# Substitutions in a helical minibinder against an endodeoxyribonuclease

The most distinctive residue of this site is a phenylalanine on a strand of the target, an endodeoxyribonuclease: the 93-residue starting binder both packs against it and hydrogen-bonds to its backbone. All structures and outcomes here are computed, and none is measured.

Target sequence: MAASSISKSGIRNRAVAAGYRSGLEDKVQSDLTSRGVPHDYEAVKVRYSKPASHHKYTPDFRLLANGILVETKGRFMTADRTKHELIKKQHPDLDIRFVFDRSKSPISKGSKTTYASWCASRGFLFADKSVPQEWVDEPYLQSRIDALEAARA

Starting binder: MSEARREARRYFEELRRLLEEIGEGERYARTRRQNLRMFDSGDLEAPSFVEFLIYIVKFAAKSKRGRARRRLRRLLRRLERFLAELRREEAAQ

Predicted structure:
């Protein structure tokens, strides 16, 4: 069969990469689905710019009832942090929130700064493991929708 | 709580009142609640808490003009001086 003829190393490499990145995403999506929370997955692209370049960002989830965008991060690297600083500066009314596996993780080895304190000092909302019910229950805000439409690729 | 933490808390309340007076009370309410909880629990140190206050004031000042902007800029200067003091105290230890 065609699937069985794929080399084990090729299958393993793709599965490891996909599995590693999808692990937290899968858990969050399964949780949202089991709770009946309307959402979509990777359905939104947001424009942003670095000096001398232009880029697109796709948040992991959008909560459809209120327009909150959710980004899940197992590791929150310098490139991720720089990207989100630029997006927030360029789209301050866009509502992007983070879900981490462990927000108390240091941003780099030996750093006193954690994902949590980095987020807090820059005005980002975050949570661990899953989307808090408080976020799901937030009312619809036209400002979120307008900000997204203005930023959309 | 320490004198530095009490001062940071007073700035938080001053900013809250100013934001309400200029019509921005809801825009930053959720991040202010999150960060106050972290500050009060010890999960956020005073310099990082003050950095957050500075962040909010800078963004609010960009969107305002006239008296509201002048009030925000005065508060910003005071917050920046306070942060510098906190950092000097940290370095002296």
């Amino acid at each position: 069969m065609a699937a069985s003829s794929i080399s084990k190393s090729g299958i393993r490499n793709r599965a490891v990469a996909a599995g590693y990145r999808s692990g937290l995403e899968d858990k969050v999506q399964s949780d949202l689905t089991s709770r009946g929370v309307p959402h979509d997955y990777e359905a939104v692209k947001v424009r942003y710019s670095k000096p001398a370049s232009h880029h697109k960002y796709t948040p992991d989830f959008r909560l459809l009832a209120n327009g909150i965008l959710v980004e899940t991060k197992g590791r929150f690297m310098t490139a991720d942090r720089t990207k989100h600083e630029l997006i927030k500066k360029q789209h301050p009314d866009l509502d992007i929130r983070f879900v981490f596996d462990r927000s108390k993780s240091p941003i780099s080895k030996g750093s006193k700064t954690t994902y949590a304190s980095w987020c807090a000092s820059r005005g980002f909302l975050f949570a661990d493991k899953s989307v808090p019910q408080e976020w799901v229950d937030e009312p619809y805000l036209q400002s979120r929708i307008d900000a997204l439409e203005a930023a959309r690729a | 709580m320490s004198e530095a933490r009490r001062e940071a808390r007073r700035y938080f309340e001053e900013l809250r009142r100013l934001l309400e007076e200029i019509g921005e009370g809801e825009r930053y309410a959720r991040t202010r609640r999150q960060n106050l909880r972290m500050f009060d629990s010890g999960d956020l140190e005073a310099p990082s808490f003050v950095e957050f206050l500075i962040y909010i004031v800078k963004f609010a000042a960009k969107s305002k003009r006239g008296r509201a902007r002048r009030r925000l800029r005065r508060l910003l200067r005071r917050l920046e001086r306070f942060l510098a003091e906190l950092r000097r105290e940290e370095a002296a230890q």

That phenylalanine is Phe126. From binder helix 2, Gln34 and Met38 contact it, Asn35 meets target Ala120, and Arg27 and Arg30 pair with target Asp93 and Glu138. The following loop contributes Asp43 and Leu44, while helix 3 presents Phe52, Tyr55 and Phe59.

Each step is built on and compared with the reference, the best design so far. Substitutions always refer to the binder.

## Step 1: Arg27→Asn + Leu44→Ile

Arg27→Asn + Leu44→Ile is computed to be strongly unfavorable, and no reliable complex is predicted. In the reference, Arg27 forms a salt bridge with target Asp93, and Leu44 rests on target Ser117 and Ala120. Asparagine lacks the charge and isoleucine branches closer to the backbone, so either could be responsible.

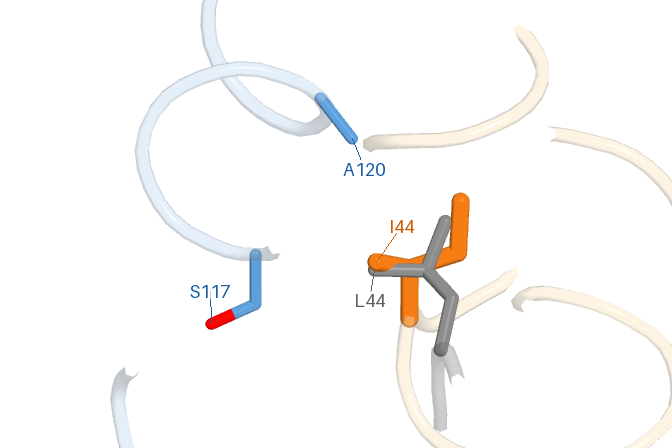
Leu44→Ile beside target Ser117 and Ala120, with the old side chain gray, the new one orange and target residues blue. Here and below, any dashes link polar atoms that lie close in one sampled model; a bond that most other predictions lack is treated as absent in the text.

## Step 2: Asn35→Ile + Lys62→Trp

The calculation heavily disfavors Asn35→Ile + Lys62→Trp and cannot place the binder with confidence. Isoleucine cannot reproduce the side-chain hydrogen bond from Asn35 to the backbone of target Ala120. Lys62, on helix 3, has no stable contact to lose, although a bulky ring there may bring its own problems.

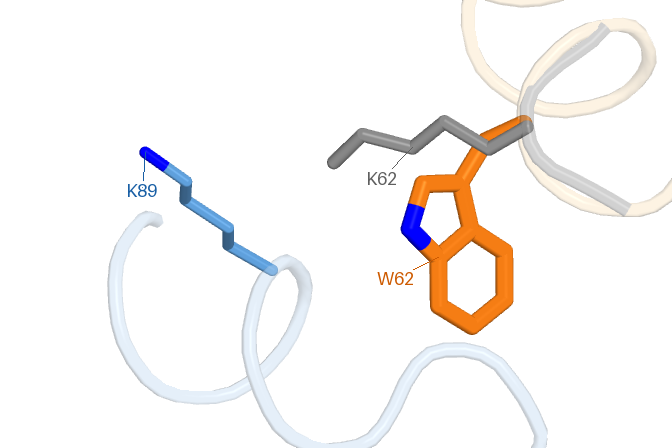
Lys62→Trp near target Lys89, with the variant overlaid on the reference pose.

## Step 3: Leu44→Lys + Ser48→Pro

With Leu44→Lys + Ser48→Pro, the modelled interface deteriorates sharply, leaving no dependable pose. Lysine brings a charge to where leucine lies against target Ser117 and Ala120. Ser48 only grazes target Ser121, but proline could alter the start of helix 3.

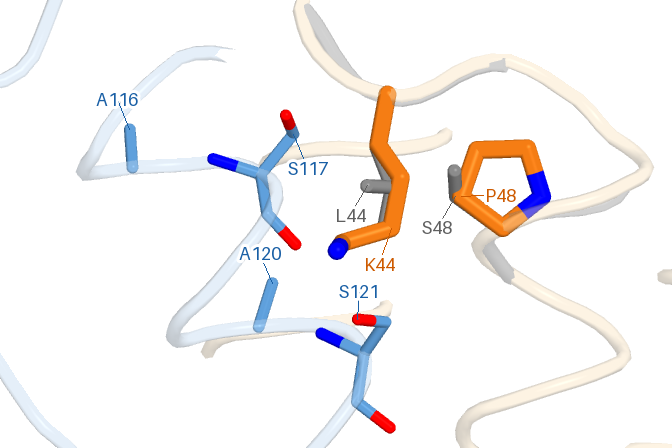
Leu44→Lys + Ser48→Pro overlaid on the reference pose, by target Ala116, Ser117, Ala120 and Ser121.

## Step 4: Glu3→Pro + Ser63→Arg

Glu3→Pro + Ser63→Arg is computed to be favorable, and both substitutions enter the reference. Ser63, on helix 3, makes no lasting contact, whereas the longer, positive arginine reaches target Asp93 to form a salt bridge. That is the likely source of the gain, since position 3 on helix 1 has no steady partner before or after, but neither substitution is tested alone.

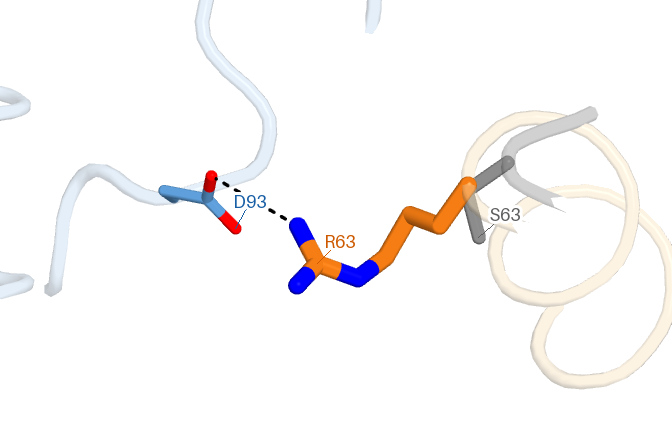
Ser63→Arg with target Asp93.

## Step 5: Met38→Trp + Glu51→Ser

Met38→Trp + Glu51→Ser is disfavored by the calculation, and the binder adopts a different pose. Met38 sits against target Ala116, Ala120 and Phe126; Trp38 instead meets target Arg62, Leu64 and Ile145 and hydrogen-bonds to Glu149. Position 51 trades a marginal contact with target Ser121 for one with target Pro38. The move suggests that tryptophan is too large for the original patch.

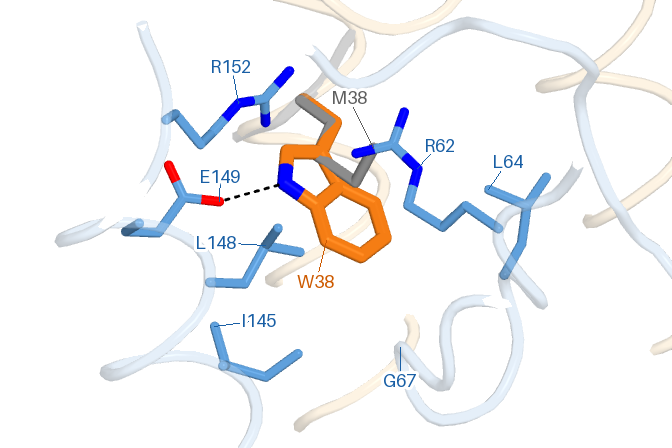
Met38→Trp near target Arg62, Leu64, Ile145 and Glu149, with the old binder overlaid on the new pose.

## Step 6: Leu44→Phe + Phe52→Leu

The exchange Leu44→Phe + Phe52→Leu is computed to be very unfavorable and yields no trustworthy complex. Leu44 covers target Ser117 and Ala120, and Phe52 covers target Ser121 and Gly123. Both replacements remain hydrophobic, so shape probably matters against these small residues.

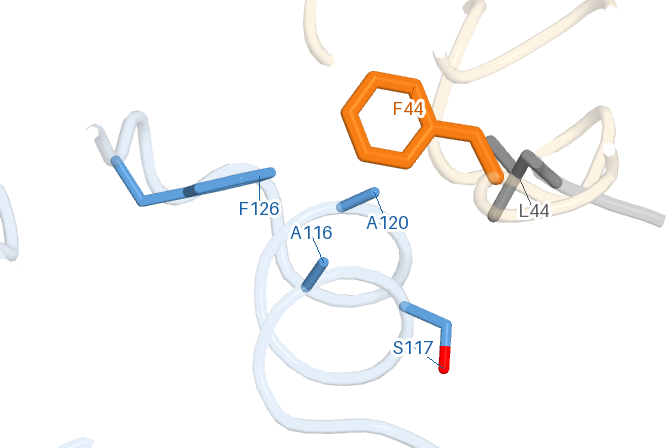
Leu44→Phe with target Ala116, Ser117, Ala120 and Phe126.

## Step 7: Gly25→Ala + Ser41→Ala

With Gly25→Ala + Ser41→Ala, the modelled interface improves, and both are carried forward. The contacts do not explain this: neither helix 2 position steadily touches the target, and binder Tyr55 even loses a hydrogen bond to the backbone of target Arg122. Alanine favors helices more than glycine or serine does, so it may steady helix 2.

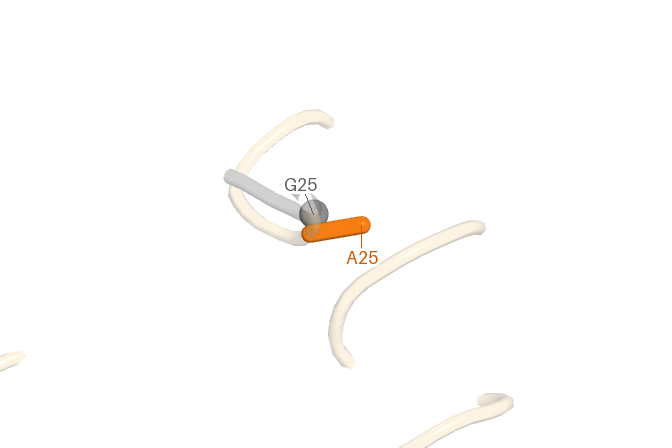
Gly25→Ala, with no target residue close enough to draw.

## Step 8: Arg27→Asn + Arg30→Tyr

Arg27→Asn + Arg30→Tyr is strongly disfavored, with no reliable placement in the calculation. It removes the charges that pair with target Asp93 and Glu138. Arg30 also lies near the target's positive Arg97 and Arg144, but any relief from that repulsion apparently fails to compensate.

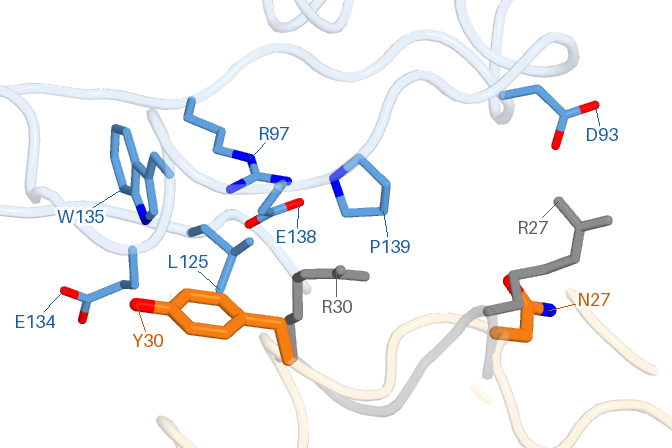
Arg27→Asn + Arg30→Tyr overlaid on the reference pose, near target Asp93, Arg97, Leu125 and Glu138.

## Step 9: Arg30→Tyr + Phe59→Gly

After Arg30→Tyr + Phe59→Gly, the modelled interface deteriorates severely and the pose becomes uncertain. Tyrosine cannot keep the salt bridge to target Glu138. Glycine removes the ring that leans on target Pro92 and may loosen helix 3, so the two effects cannot be separated.

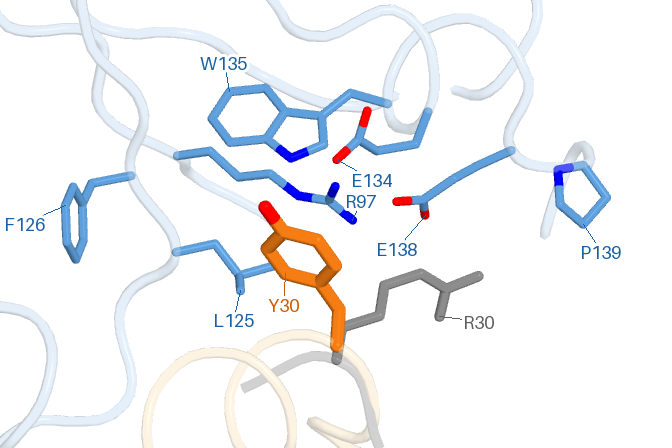
Arg30→Tyr overlaid on the reference pose, near target Arg97, Leu125 and Glu138.

## Step 10: Glu13→Asp + Phe59→Asp

Glu13→Asp + Phe59→Asp is strongly favored by the calculation and gives the new reference. Position 13, on helix 1, has no stable target contact in either form, and Asp59 only brushes target Pro92, where phenylalanine packs. The contacts alone therefore do not explain the gain. A negative charge may suit the nearby target Lys88 and Lys89, although no salt bridge to them is predicted.

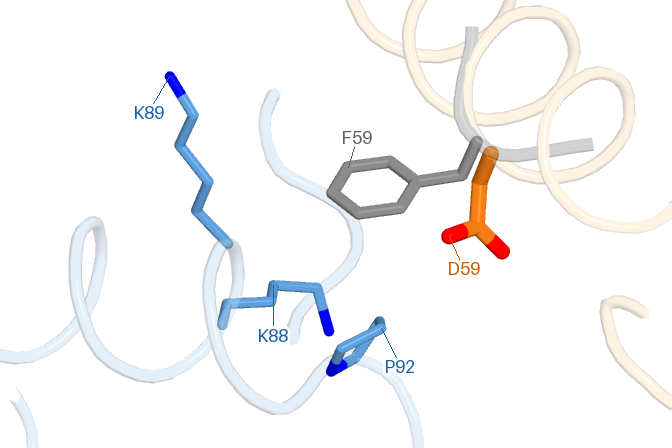
Phe59→Asp with target Lys88, Lys89 and Pro92.

## Step 11: Glu51→Trp + Arg63→Phe

Glu51→Trp + Arg63→Phe is computed to be highly unfavorable. Trp51 packs against target Ser121, which glutamate hardly reaches, but Phe63 loses the salt bridge to target Asp93 and finds no other partner. The charge pair plausibly matters more than the added packing.

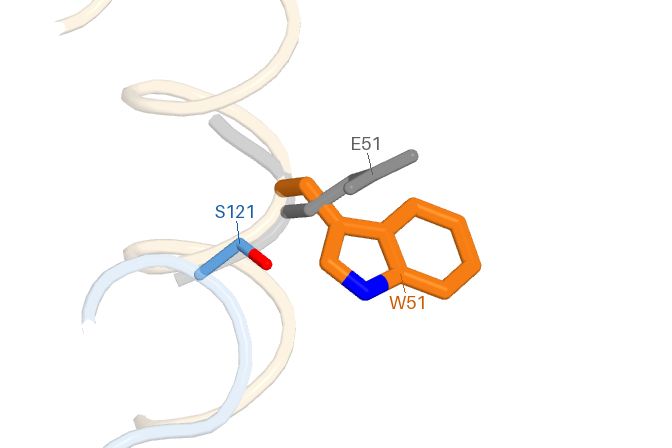
Glu51→Trp beside target Ser121.

## Step 12: Arg30→Lys + Phe52→Leu

The calculation strongly disfavors Arg30→Lys + Phe52→Leu and finds no convincing pose. Lysine keeps the charge but may not match arginine's fit against target Leu125 and Glu138. Leu52 also appears in step 6, which casts suspicion on losing the ring over target Ser121 and Gly123.

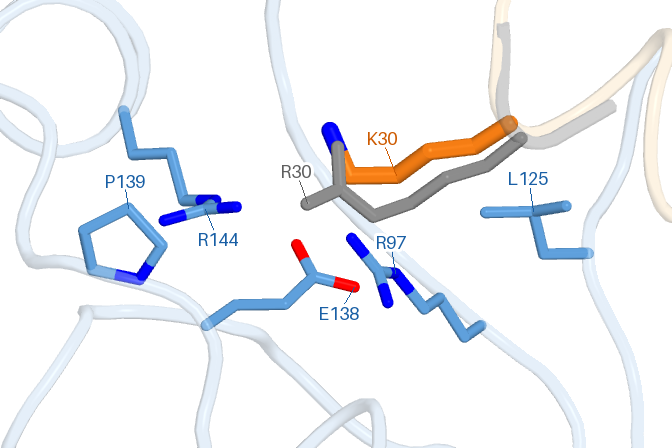
Arg30→Lys among target Arg97, Leu125, Glu138 and Arg144.

## Step 13: Asn35→Met + Ser48→Ala

With Asn35→Met + Ser48→Ala, the modelled interface deteriorates greatly, and no arrangement is predicted with confidence. Ser48 has only slight contact with target Ser121, so Asn35 seems the costlier loss. Like isoleucine in step 2, methionine has no side-chain donor for the backbone of target Ala120.

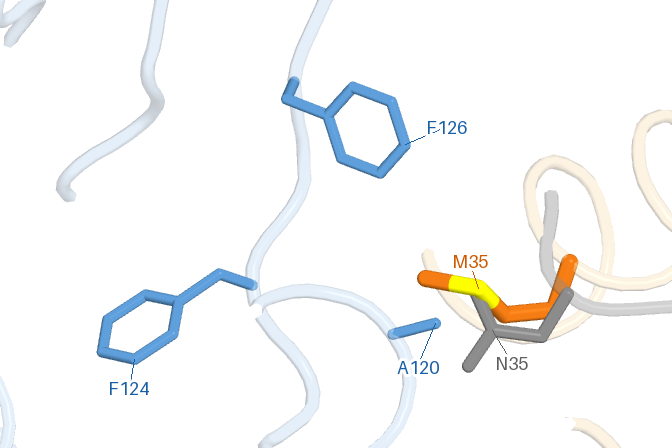
Asn35→Met with target Ala120, Phe124 and Phe126.

## Step 14: Ser48→Lys + Phe52→His

Ser48→Lys + Phe52→His is computed to be unfavorable. Lys48 gains packing against target Thr113 but puts its charge near target Arg122. His52 merely skims target Ala120 and Ser121, and binder Thr31 loses its contacts with target Gly123 and Leu125. Repulsion and looser packing could both contribute.

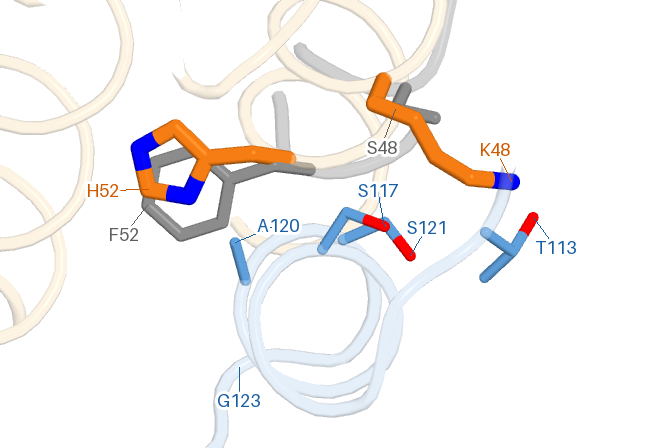
Ser48→Lys + Phe52→His with target Thr113, Ala120, Ser121 and Gly123.

## Step 15: Gln34→Leu + Met38→Ile

Gln34→Leu + Met38→Ile is heavily disfavored by the calculation, which gives no dependable complex. Gln34 hydrogen-bonds to the backbone of target Phe124 and Phe126, something a leucine side chain cannot do. Isoleucine may also fit less well than flexible methionine among target Ala116, Ala120 and Phe126.

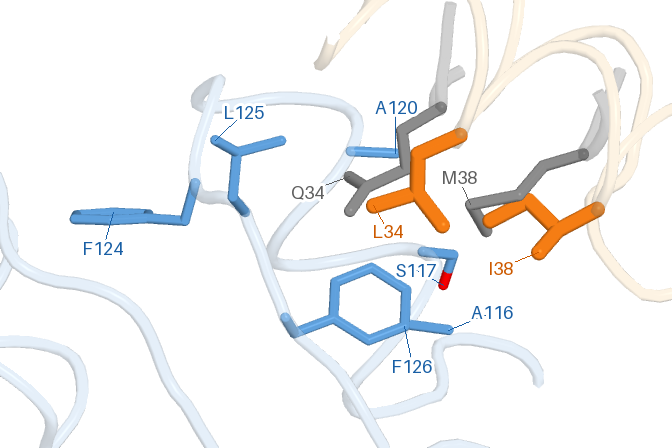
Gln34→Leu + Met38→Ile with target Ala116, Ala120, Phe124, Leu125 and Phe126.

## Step 16: Asn35→Phe + Tyr55→Asp

Asn35→Phe + Tyr55→Asp is computed to be very unfavorable, leaving the binder's position unresolved. Position 35 again gives up its hydrogen-bond donor for target Ala120. Aspartate is probably too short to replace Tyr55 across target Lys88, Arg122 and Gly123, despite the positive charges there.

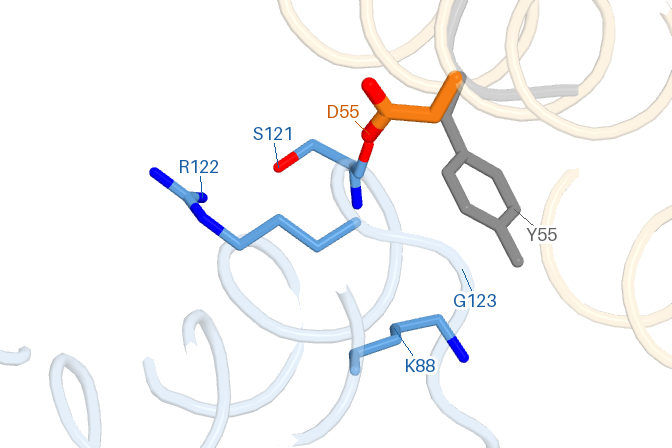
Tyr55→Asp overlaid on the reference pose, by target Lys88, Arg122 and Gly123.

## Step 17: Phe52→Pro + Arg63→Gln

Under Phe52→Pro + Arg63→Gln, the modelled interface deteriorates sharply. Neutral Gln63 loses the salt bridge to target Asp93. Pro52 contacts target Ala120 and Ser121 but may distort helix 3. Elsewhere, binder Asn35 loses its hydrogen bond to target Ala120, and binder Met38 loses contact with target Ala116.

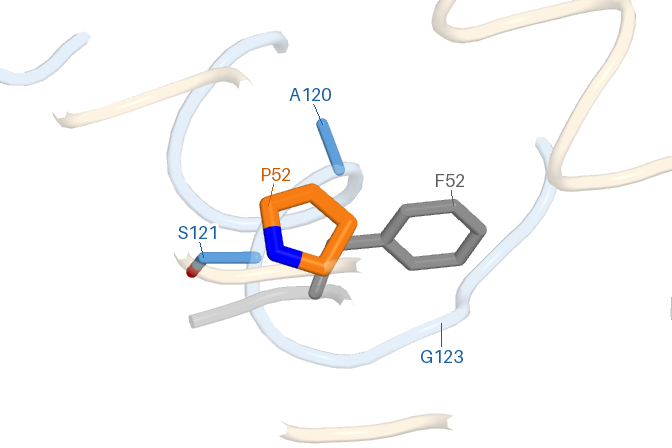
Phe52→Pro with target Ala120, Ser121 and Gly123.

## The resulting design

The best design is the reference from step 10, which the calculation strongly favors over the start. It carries Glu3→Pro + Glu13→Asp + Gly25→Ala + Ser41→Ala + Phe59→Asp + Ser63→Arg, and its interface is predicted with confidence.

Final binder: MSPARREARRYFDELRRLLEEIGEAERYARTRRQNLRMFDAGDLEAPSFVEFLIYIVKDAAKRKRGRARRRLRRLLRRLERFLAELRREEAAQ

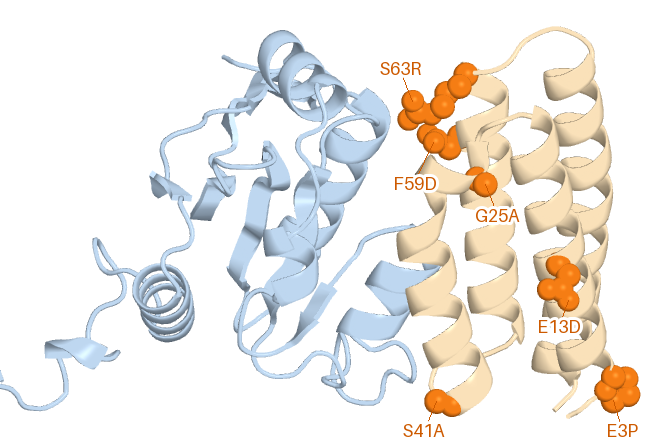
The whole final complex, with the target pale blue, the binder pale orange and side chains that differ from the start as orange spheres.

## What this target wants from a binder

Because substitutions come in pairs, preferences at single positions are inferences. At the center, the predictions favor binder amides, Gln34 and Asn35, that hydrogen-bond to the target backbone at Phe124, Phe126 and Ala120. Around them, they favor keeping the close packing of binder Thr31, Met38 and Leu44 and the aromatic rings of Phe52 and Tyr55.

At the rim, they favor complementary charge: binder Arg27 and Arg63 for target Asp93, Arg30 for target Glu138, and Asp43 for target Lys104. Binder position 59 needs no ring and appears well served by aspartate, while alanine appears to suit positions 25 and 41.

The predictions weigh against designs that replace the central amides with hydrophobic residues, remove the salt-bridging arginines, reshape the side chains at positions 38, 44, 52 and 55, or put proline or glycine into helix 3.